# Binder replacements against the Thoeris protein ThsB

The target was the Thoeris protein ThsB TIR-like domain-containing protein from Mycoplasmopsis columbina SF7.

Target sequence: MSKTKYFLSYSHEHENKDKIQKIQETMKNWGHAINLSEREDKSKYNDETIWNYLKERISDSSLTILLYSEDLEERNKYKIEPSNNFRNSGWIYNEISASLRDWKDNRINALICVIDEKIENDFFYHDTIRTYKLPQILYKNEEYIVFAKYSKFINDNNYLDEKIKEALKNRKEQIEKNKFNINYELHRKRW

Starting minibinder: LSDDGIDKLENMTPEERRKFMKKLLDEGYFEYKRLKKSGYSDEEISREAKRIKRILERYKEAFADIVKKNGPTDEDKRVLYHYDLFLESLDR

The two are predicted to dock like this:
């Protein structure tokens, strides 16, 4: 089985650093993933891999992992009108939109949205998520996107494996069968 | 999910009203999600989606009227926005 190349999409606030590092360690320990979003010194990756990240954004990966962190939820919660300035939301929105885009040269990415443990209970009832409370780009694509609890994603190997397999299955079915109604060009004012 | 609680909205505090509205939206949302997963016919799904939509629209309208009189807070507007999102999705 070939390794899955993945990209992390996350807010760069200091409070998220440990969570992102833990996600990266978890994916490394899963043993079938290549992290394309990690920027290390050049001795770990050849220049070609770095170039592909810079030029193609997410397009060489097959999986995007989004951390939906508490700070992103705070920005979402206070954005009732589309005109609200959500600084840096445009970057994460662009990363999600690019992940969901099916281009001639680049296929749609699988997408796992990991919900920060601090807000898990606001969104999950048992294993079912209330996606209508999320930004529109996530909600409108809820049947394609795989949602995961951070606490289980990093602590339960079976949960992790099942979430990744589900996300990759959704990607395969979208590529082969056009199974899902993907909404990647939502107007930014509806984040 | 039922429309039996519409008349009760006026007697609630603003916080109780928002909590009640959120509970109703959750009920409609999870009822629809369960229906989609249960293998019912497209016709049965459509009929139940229309029922859910009618009930939640009545609650949304009643809530909107109440908060308009009192001056809607940002929290009230967020409740209405979430209703709009789900109701729009029931149209397909």
């Amino acid at each position: 089985m070939s390794k899955t190349k993945y990209f992390l999409s996350y807010s760069h606030e200091h409070e998220n650093k440990d969570k992102i590092q833990k996600i990266q360690e978890t994916m490394k320990n899963w043993g079938h993933a290549i992290n394309l979003s990690e920027r290390e010194d050049k001795s770990k990756y050849n220049d070609e891999t770095i170039w592909n990240y810079l030029k193609e954004r997410i397009s060489d990966s097959s999986l995007t992992i989004l951390l939906y962190s508490e700070d992103l939820e705070e920005r979402n919660k206070y954005k009732i009108e589309p005109s609200n300035n959500f600084r840096n939301s445009g970057w994460i929105y662009n990363e999600i939109s690019a992940s969901l885009r099916d281009w001639k040269d680049n296929r749609i990415n699988a997408l796992i949205c990991v919900i920060d443990e601090k807000i898990e209970n606001d969104f999950f009832y048992h294993d079912t998520i209330r996606t209508y409370k999320l930004p529109q780009i996530l909600y409108k694509n809820e049947e394609y996107i795989v949602f995961a609890k951070y606490s289980k994603f990093i602590n339960d190997n079976n949960y992790l494996d099942e979430k990744i397999k589900e996300a990759l299955k959704n990607r395969k079915e979208q590529i082969e069968k056009n199974k899902f109604n993907i909404n990647y060009e939502l107007h930014r004012k509806r984040w | 999910l039922s429309d039996d609680g519409i008349d009760k909205l006026e007697n609630m505090t603003p916080e109780e009203r928002r909590k009640f509205m959120k509970k109703l939206l959750d009920e409609g949302y999870f009822e629809y999600k369960r229906l989609k997963k249960s293998g019912y016919s497209d016709e049965e799904i459509s009929r139940e989606a229309k029922r859910i939509k009618r009930i939640l629209e009545r609650y949304k309208e009643a809530f909107a009227d109440i908060v308009k009189k009192n001056g809607p807070t940002d929290e009230d507007k967020r409740v209405l926005y979430h209703y709009d999102l789900f109701l729009e999705s029931l149209d397909r």

Every structure and every effect on binding described here came from computation rather than experiment.

## Round 1: R to S at position 78, F to Y at position 86

Predicted binding deteriorated versus the reference, the best design so far and here the starting binder. In the binder's fourth helix, R78 had rested against target K77 and hydrogen-bonded to its backbone, while F86 had only grazed target Y139. The variant could not be placed reliably. Serine's short reach may have mattered, but neither replacement was tested alone.

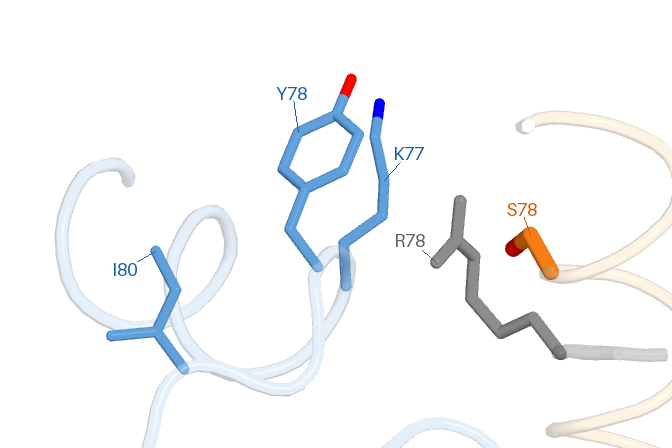
R to S at position 78 near target K77, Y78 and I80, with the old side chain gray, the new one orange and target residues blue. Each close-up shows one of several predicted models, with close polar atoms joined by dashes; some don't hold up in repeat predictions, and the text doesn't count them.

## Round 2: K to P at position 22, Y to A at position 40

This pair was predicted to improve binding, and both were carried forward. Binder position 22, in the second helix, only brushed target Y132 before and after, and loop position 40 had no lasting target contact. Binder D74 loosened its contact with target I80. The contacts did not explain the gain.

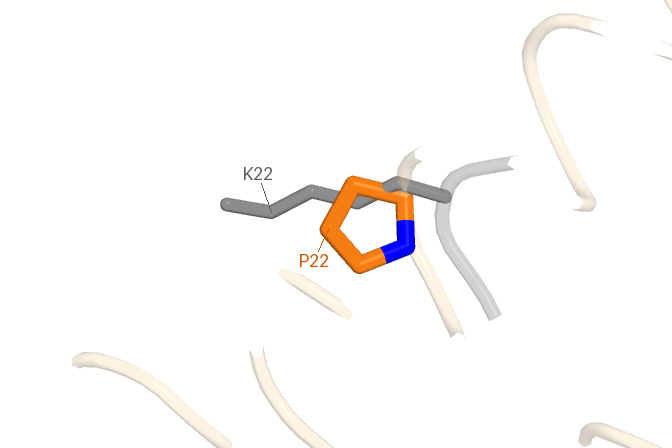
K to P at position 22, with no target residue close enough to be drawn.

## Round 3: L to F at position 25, D to Y at position 26

When introduced into the reference, these replacements were predicted to impair binding severely. In the second helix, binder L25 had leaned on target Y132, while D26 had hydrogen-bonded to that tyrosine and formed a salt bridge with target R130. No dependable pose emerged. Losing the charge and crowding the site with rings were both plausible causes.

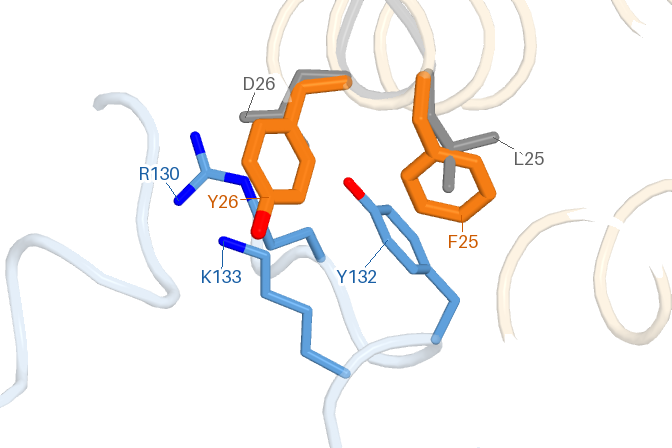
L to F at position 25 and D to Y at position 26, laid onto the earlier design's pose beside target R130, Y132 and K133.

## Round 4: D to L at position 26, Y to N at position 29, K to N at position 37

Computed binding fell far below the reference, and the variant's placement was uncertain. Leucine could not reproduce binder D26's salt bridge or hydrogen bond. Binder Y29 had lain against target R130 and Y132, hydrogen-bonding to T131, E142 and the I129 backbone, a span asparagine seemed too small to cover. Binder K37 had merely skimmed target T128.

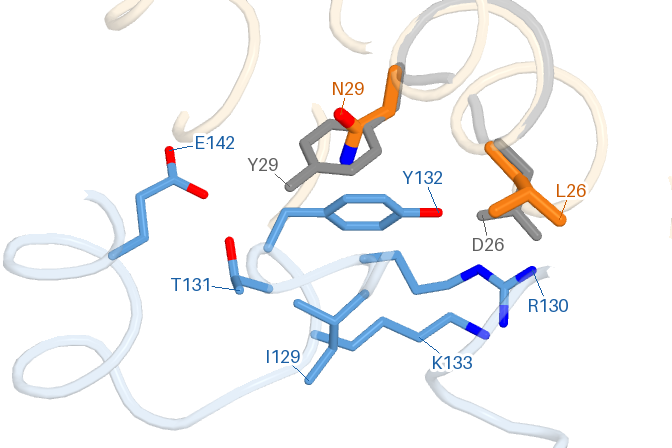
D to L at position 26 and Y to N at position 29, laid onto the earlier design's pose near target R130, T131, Y132 and E142.

## Round 5: Y to E at position 29, F to L at position 30, D to E at position 74

These replacements were expected to weaken binding greatly, and the model found no trustworthy arrangement. They removed the ring of binder Y29 and that of F30, which had covered target loop residues Y125, T128 and R130. Glutamate may also have been unwelcome near target E142. Binder D74 had been marginal, just reaching target I80.

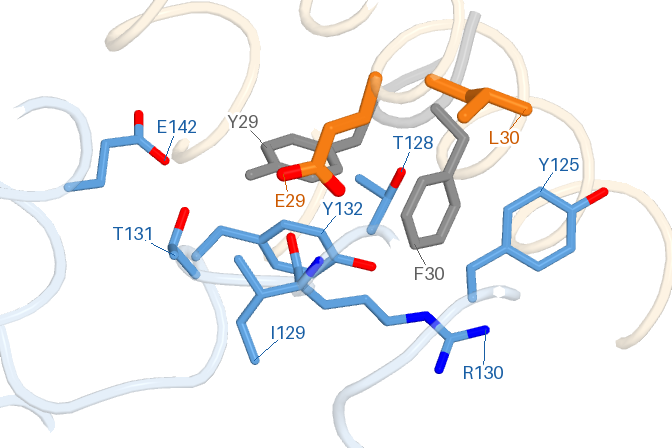
Y to E at position 29 and F to L at position 30 among target Y125, T128, R130, Y132 and E142.

## Round 6: Y to F at position 29, R to Y at position 78, S to G at position 89

Introduced together, these improved predicted binding and became part of the reference. Binder F29 stayed against target R130 and Y132 but gave up the tyrosine's hydrogen bonds. Binder Y78 still lay on target K77, exchanging the backbone hydrogen bond for one to target E73. Binder G89 lost serine's bond to target Y139. The lost bonds were evidently dispensable in this combination, though no single replacement could be credited.

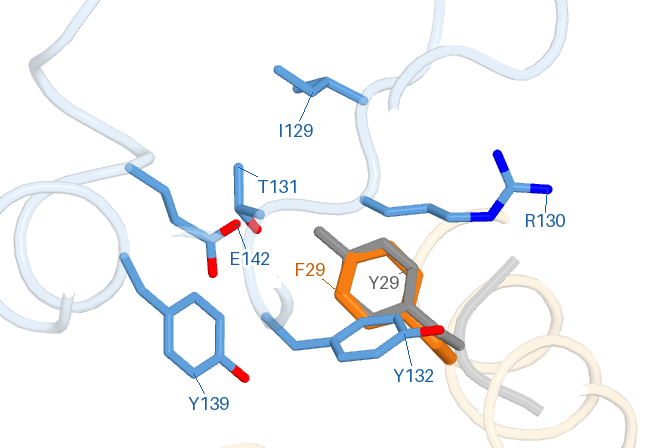
Y to F at position 29 near target I129, R130, T131, Y132 and E142.

## Round 7: L to H at position 25, K to Y at position 37, D to Q at position 84

Modelled binding declined relative to the reference. Binder H25 kept leucine's contact with target Y132, position 37 shifted from grazing target T128 to grazing E143, and position 84 remained uninvolved. New contacts, from binder Y78 to target Y78 and binder Y81 to target Q136, did not compensate. Polar histidine may have suited the aromatic surface less well than leucine.

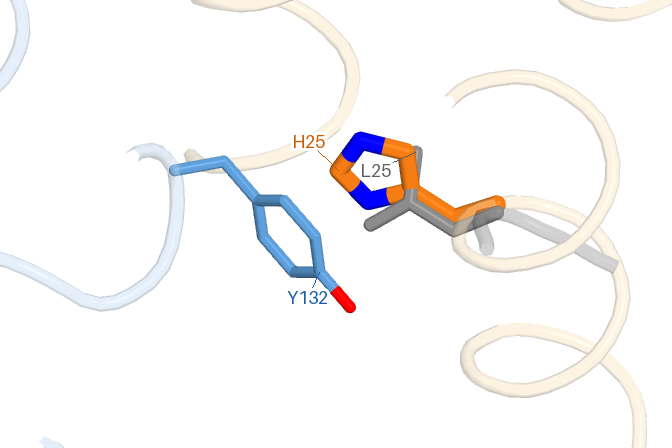
L to H at position 25 beside target Y132.

## Round 8: F to W at position 29, Y to I at position 78, D to N at position 84

This set was predicted to impair binding. Binder W29 met the same target residues as phenylalanine, R130 and Y132, and N84 made no stable contact. Binder I78 lay against target K77 and Y78 but could not hydrogen-bond to E73. That loss, or the extra bulk at position 29, might have been responsible.

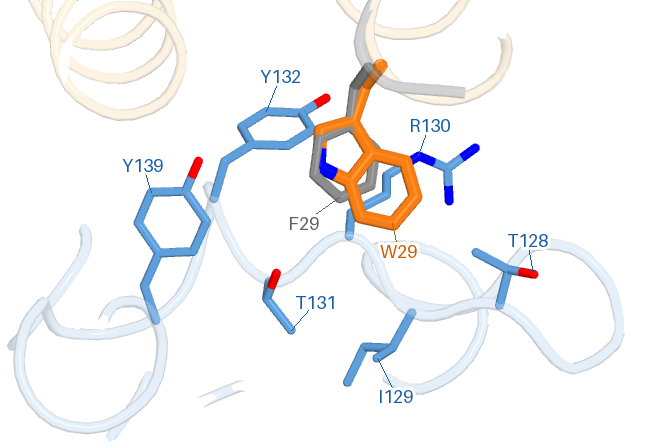
F to W at position 29 near target I129, R130, Y132 and Y139.

## Round 9: F to D at position 29, H to I at position 82

In this binder, the pair was predicted to cause a large loss of binding. Binder D29 touched target Y132 but no longer R130, and neighbouring F30 slipped off target T128 and R130. Binder I82 lost histidine's contacts with target Y132 and K133. Binder K33 gained a hydrogen bond to target T131, and binder F86 reached target Y132. The pattern suggested that a ring at 29 helped seat F30 on the target loop.

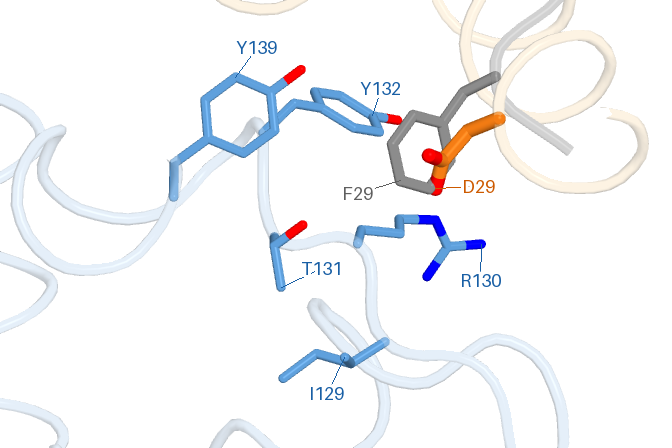
F to D at position 29 near target R130, T131 and Y132.

## Round 10: F to W at position 29, Y to E at position 78, E to F at position 88

Predicted binding dropped steeply against the reference, despite added contacts. Binder W29 extended to target T131 and Y139 and hydrogen-bonded to the I129 backbone. Binder F88 settled against target Q136 and K140, and the backbone of binder F86 bonded to target Y139. However, binder E78 lost the bond to target E73 and scarcely reached K77. Placing an acid near E73 may have been costly.

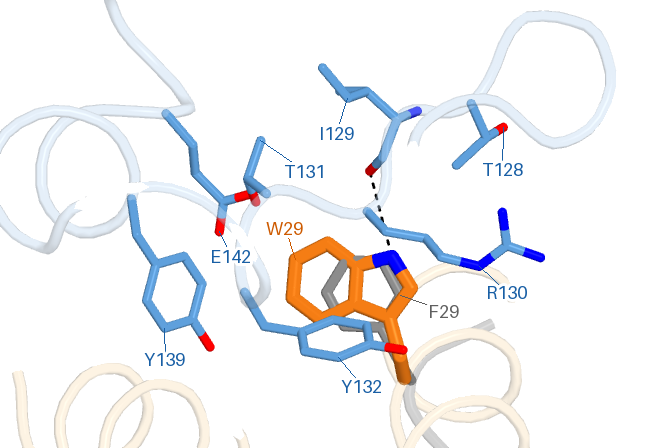
F to W at position 29 among target I129, R130, T131, Y132 and Y139.

## Round 11: L to M at position 25, F to T at position 30, H to S at position 82

These replacements were expected to damage binding badly, and the pose was left unresolved. Binder L25 and H82 had both touched target Y132, from different helices, while F30 had covered target Y125, T128 and R130. Threonine and serine offered much less surface than the rings they replaced, a plausible but unisolated cause.

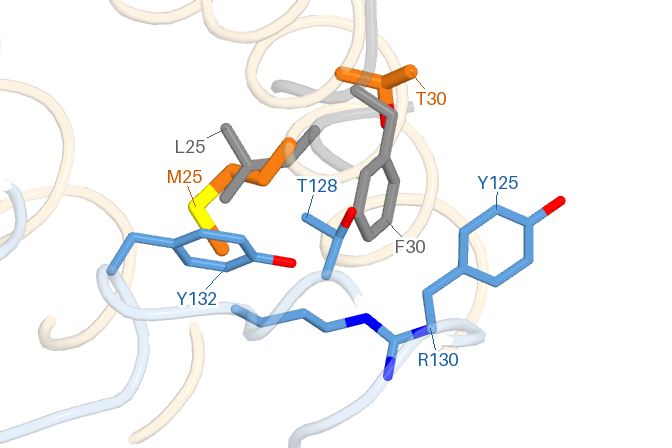
L to M at position 25 and F to T at position 30 near target Y125, T128, R130 and Y132.

## Round 12: L to F at position 25, E to M at position 88

Once introduced, this pair sharply reduced predicted binding, and no reliable complex was modelled. Binder E88 had only brushed target K140, whereas L25 had sat directly against target Y132. Phenylalanine at 25 had also featured in round 3, hinting that the space favored a smaller side chain.

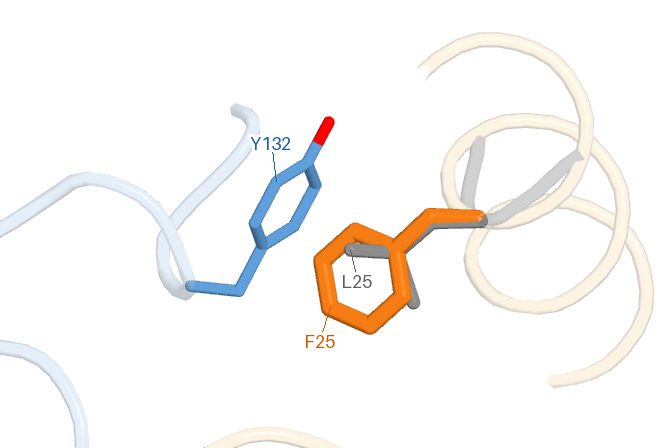
L to F at position 25 beside target Y132.

## Round 13: F to Y at position 29, E to D at position 88

Computed binding was far poorer than the reference's. Binder Y29 kept the ring contacts, recovered its hydrogen bonds to target T131, E142 and the I129 backbone, and added one to the T131 backbone. Binder Y78 gained a bond to target N76, while binder D88, like glutamate, hardly met target K140. The contacts offered no clear explanation, although polar groups must shed water to bond and can cost more than they return.

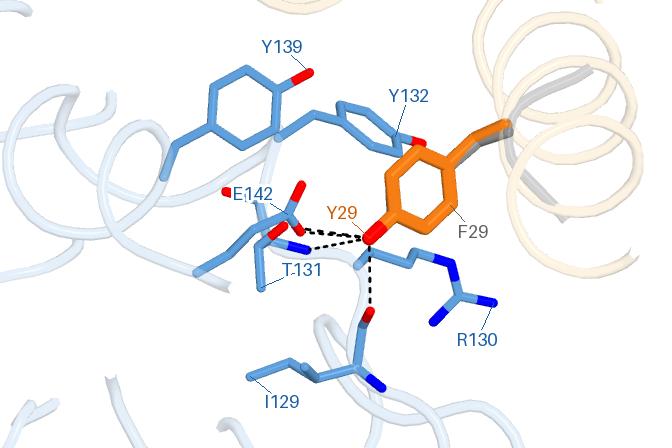
F to Y at position 29 near target I129, T131, Y132 and E142.

## Round 14: D to E at position 26, F to W at position 29

This pair was predicted to impair binding heavily. Binder E26 preserved the salt bridge to target R130 but lost its snug fit there and its hydrogen bond to target Y132. Binder W29 additionally reached target Y139. Binder F30 left target R130 and binder H82 left target Y132, while binder F86, E88 and R92 picked up target Y132, Q136 and K140, respectively. The larger side chains seemed to have shifted the interface unfavorably.

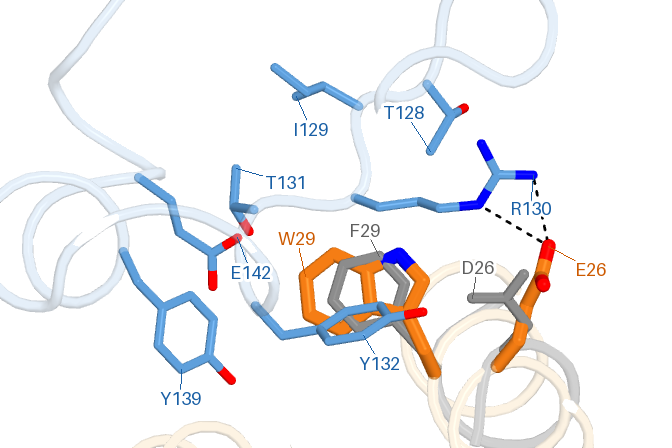
D to E at position 26 and F to W at position 29 near target R130, Y132 and Y139.

## Round 15: L to K at position 85, D to S at position 91

When added to the reference, these replacements improved predicted binding, and both were kept. In the fourth helix, binder K85 retained leucine's contacts with target Q136 and Y139 and added hydrogen bonds to the backbone of target Y132 and L134. Lysine suited this spot, combining a hydrocarbon stem with an amine able to reach carbonyls. It was the likelier contributor, since loop position 91 stayed unengaged.

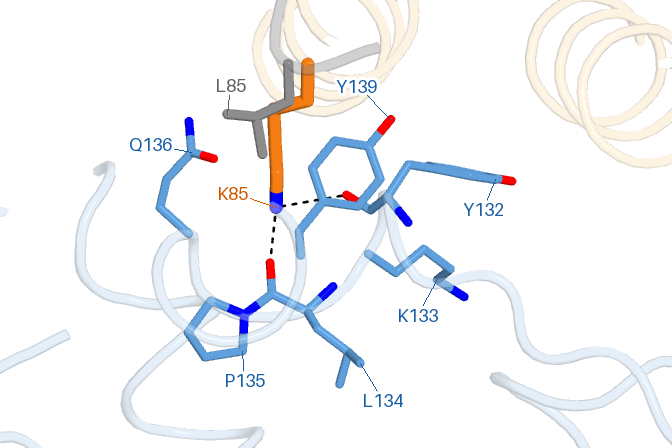
L to K at position 85 among target Y132, L134, Q136 and Y139.

## Round 16: F to Y at position 29, K to D at position 36, K to Y at position 37

Predicted binding deteriorated greatly versus the reference, with no credible placement. Binder K36 had formed a salt bridge with target E143, so aspartate presumably turned attraction into repulsion. Binder F29 had rested on target R130 and Y132, and K37 had grazed target T128. Tyrosine at either position had already accompanied predicted losses, so the cause remained ambiguous.

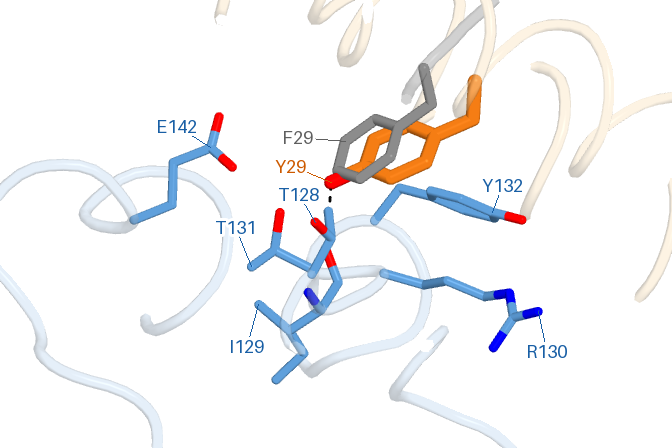
F to Y at position 29 near target R130, T131, Y132 and E142.

## Round 17: D to P at position 74, H to R at position 82, L to I at position 87

These replacements were predicted to improve binding and were retained. Binder position 74 went from brushing target I80 to brushing target Y78, and position 87 stayed out of contact. Binder R82 traded histidine's contacts with target Y132 and K133 for a like-charge approach to K133, ordinarily unfavorable. Binder Y78 moved from target K77 onto target R75 and Y78, and binder K77 also met target Y78. This repacking may have outweighed the repulsion.

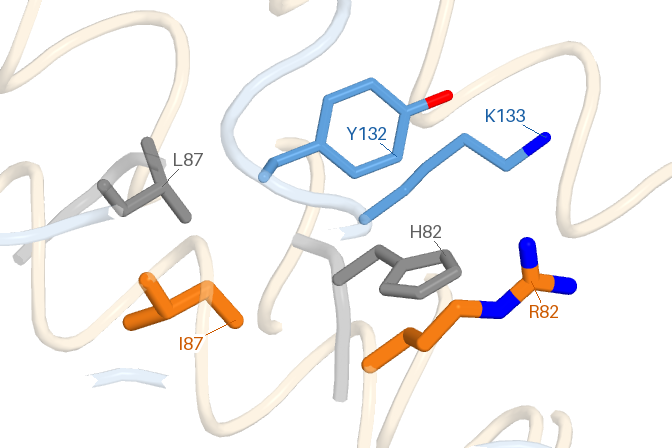
H to R at position 82 and L to I at position 87, with target Y132 and K133.

## The final design

The best design combined the replacements from rounds 2, 6, 15 and 17. Its predicted binding was far better than the starting binder's, and its interface was modelled with confidence.

Final sequence: LSDDGIDKLENMTPEERRKFMPKLLDEGFFEYKRLKKSGASDEEISREAKRIKRILERYKEAFADIVKKNGPTPEDKYVLYRYDKFIEGLSR

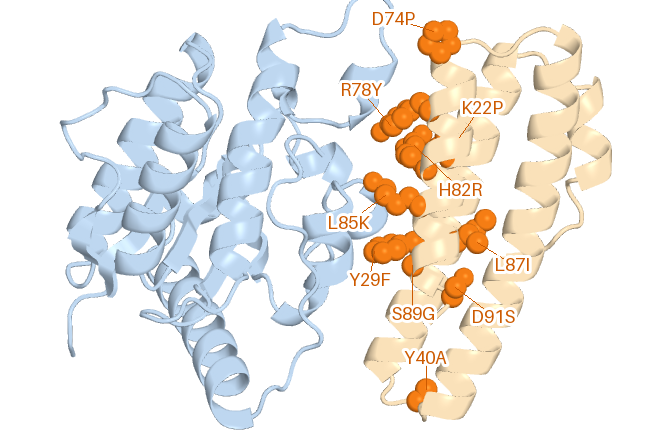
The final complex, with the target pale blue, the binder pale orange and side chains that differ from the start as orange spheres.

## What the predictions favored

The binder's second helix carried the interface around target R130 and Y132. The predictions favored leucine at binder position 25 against target Y132, a short acid at 26 bridging target R130 and Y132, and phenylalanines at 29 and 30 covering target Y132 and the adjacent loop. Binder K33 and K36 complemented target E142 and E143.

On the fourth helix, they favored binder Y78 against target R75 and Y78, supported by binder K77 and Y81. Lysine at 85 bonded to the target backbone and, in the final model, formed a salt bridge with target E74. Binder F86 lay against target Y132, and binder E88 paired with target Q136 and K140.

Disfavored combinations included those with rings at binder position 25, any tested substitute for D26, tryptophan or small polar residues at 29, smaller side chains at 30, or acids at 36 or 78. Extra contacts alone did not ensure better predicted binding. Because replacements always came in groups, each preference remained an inference.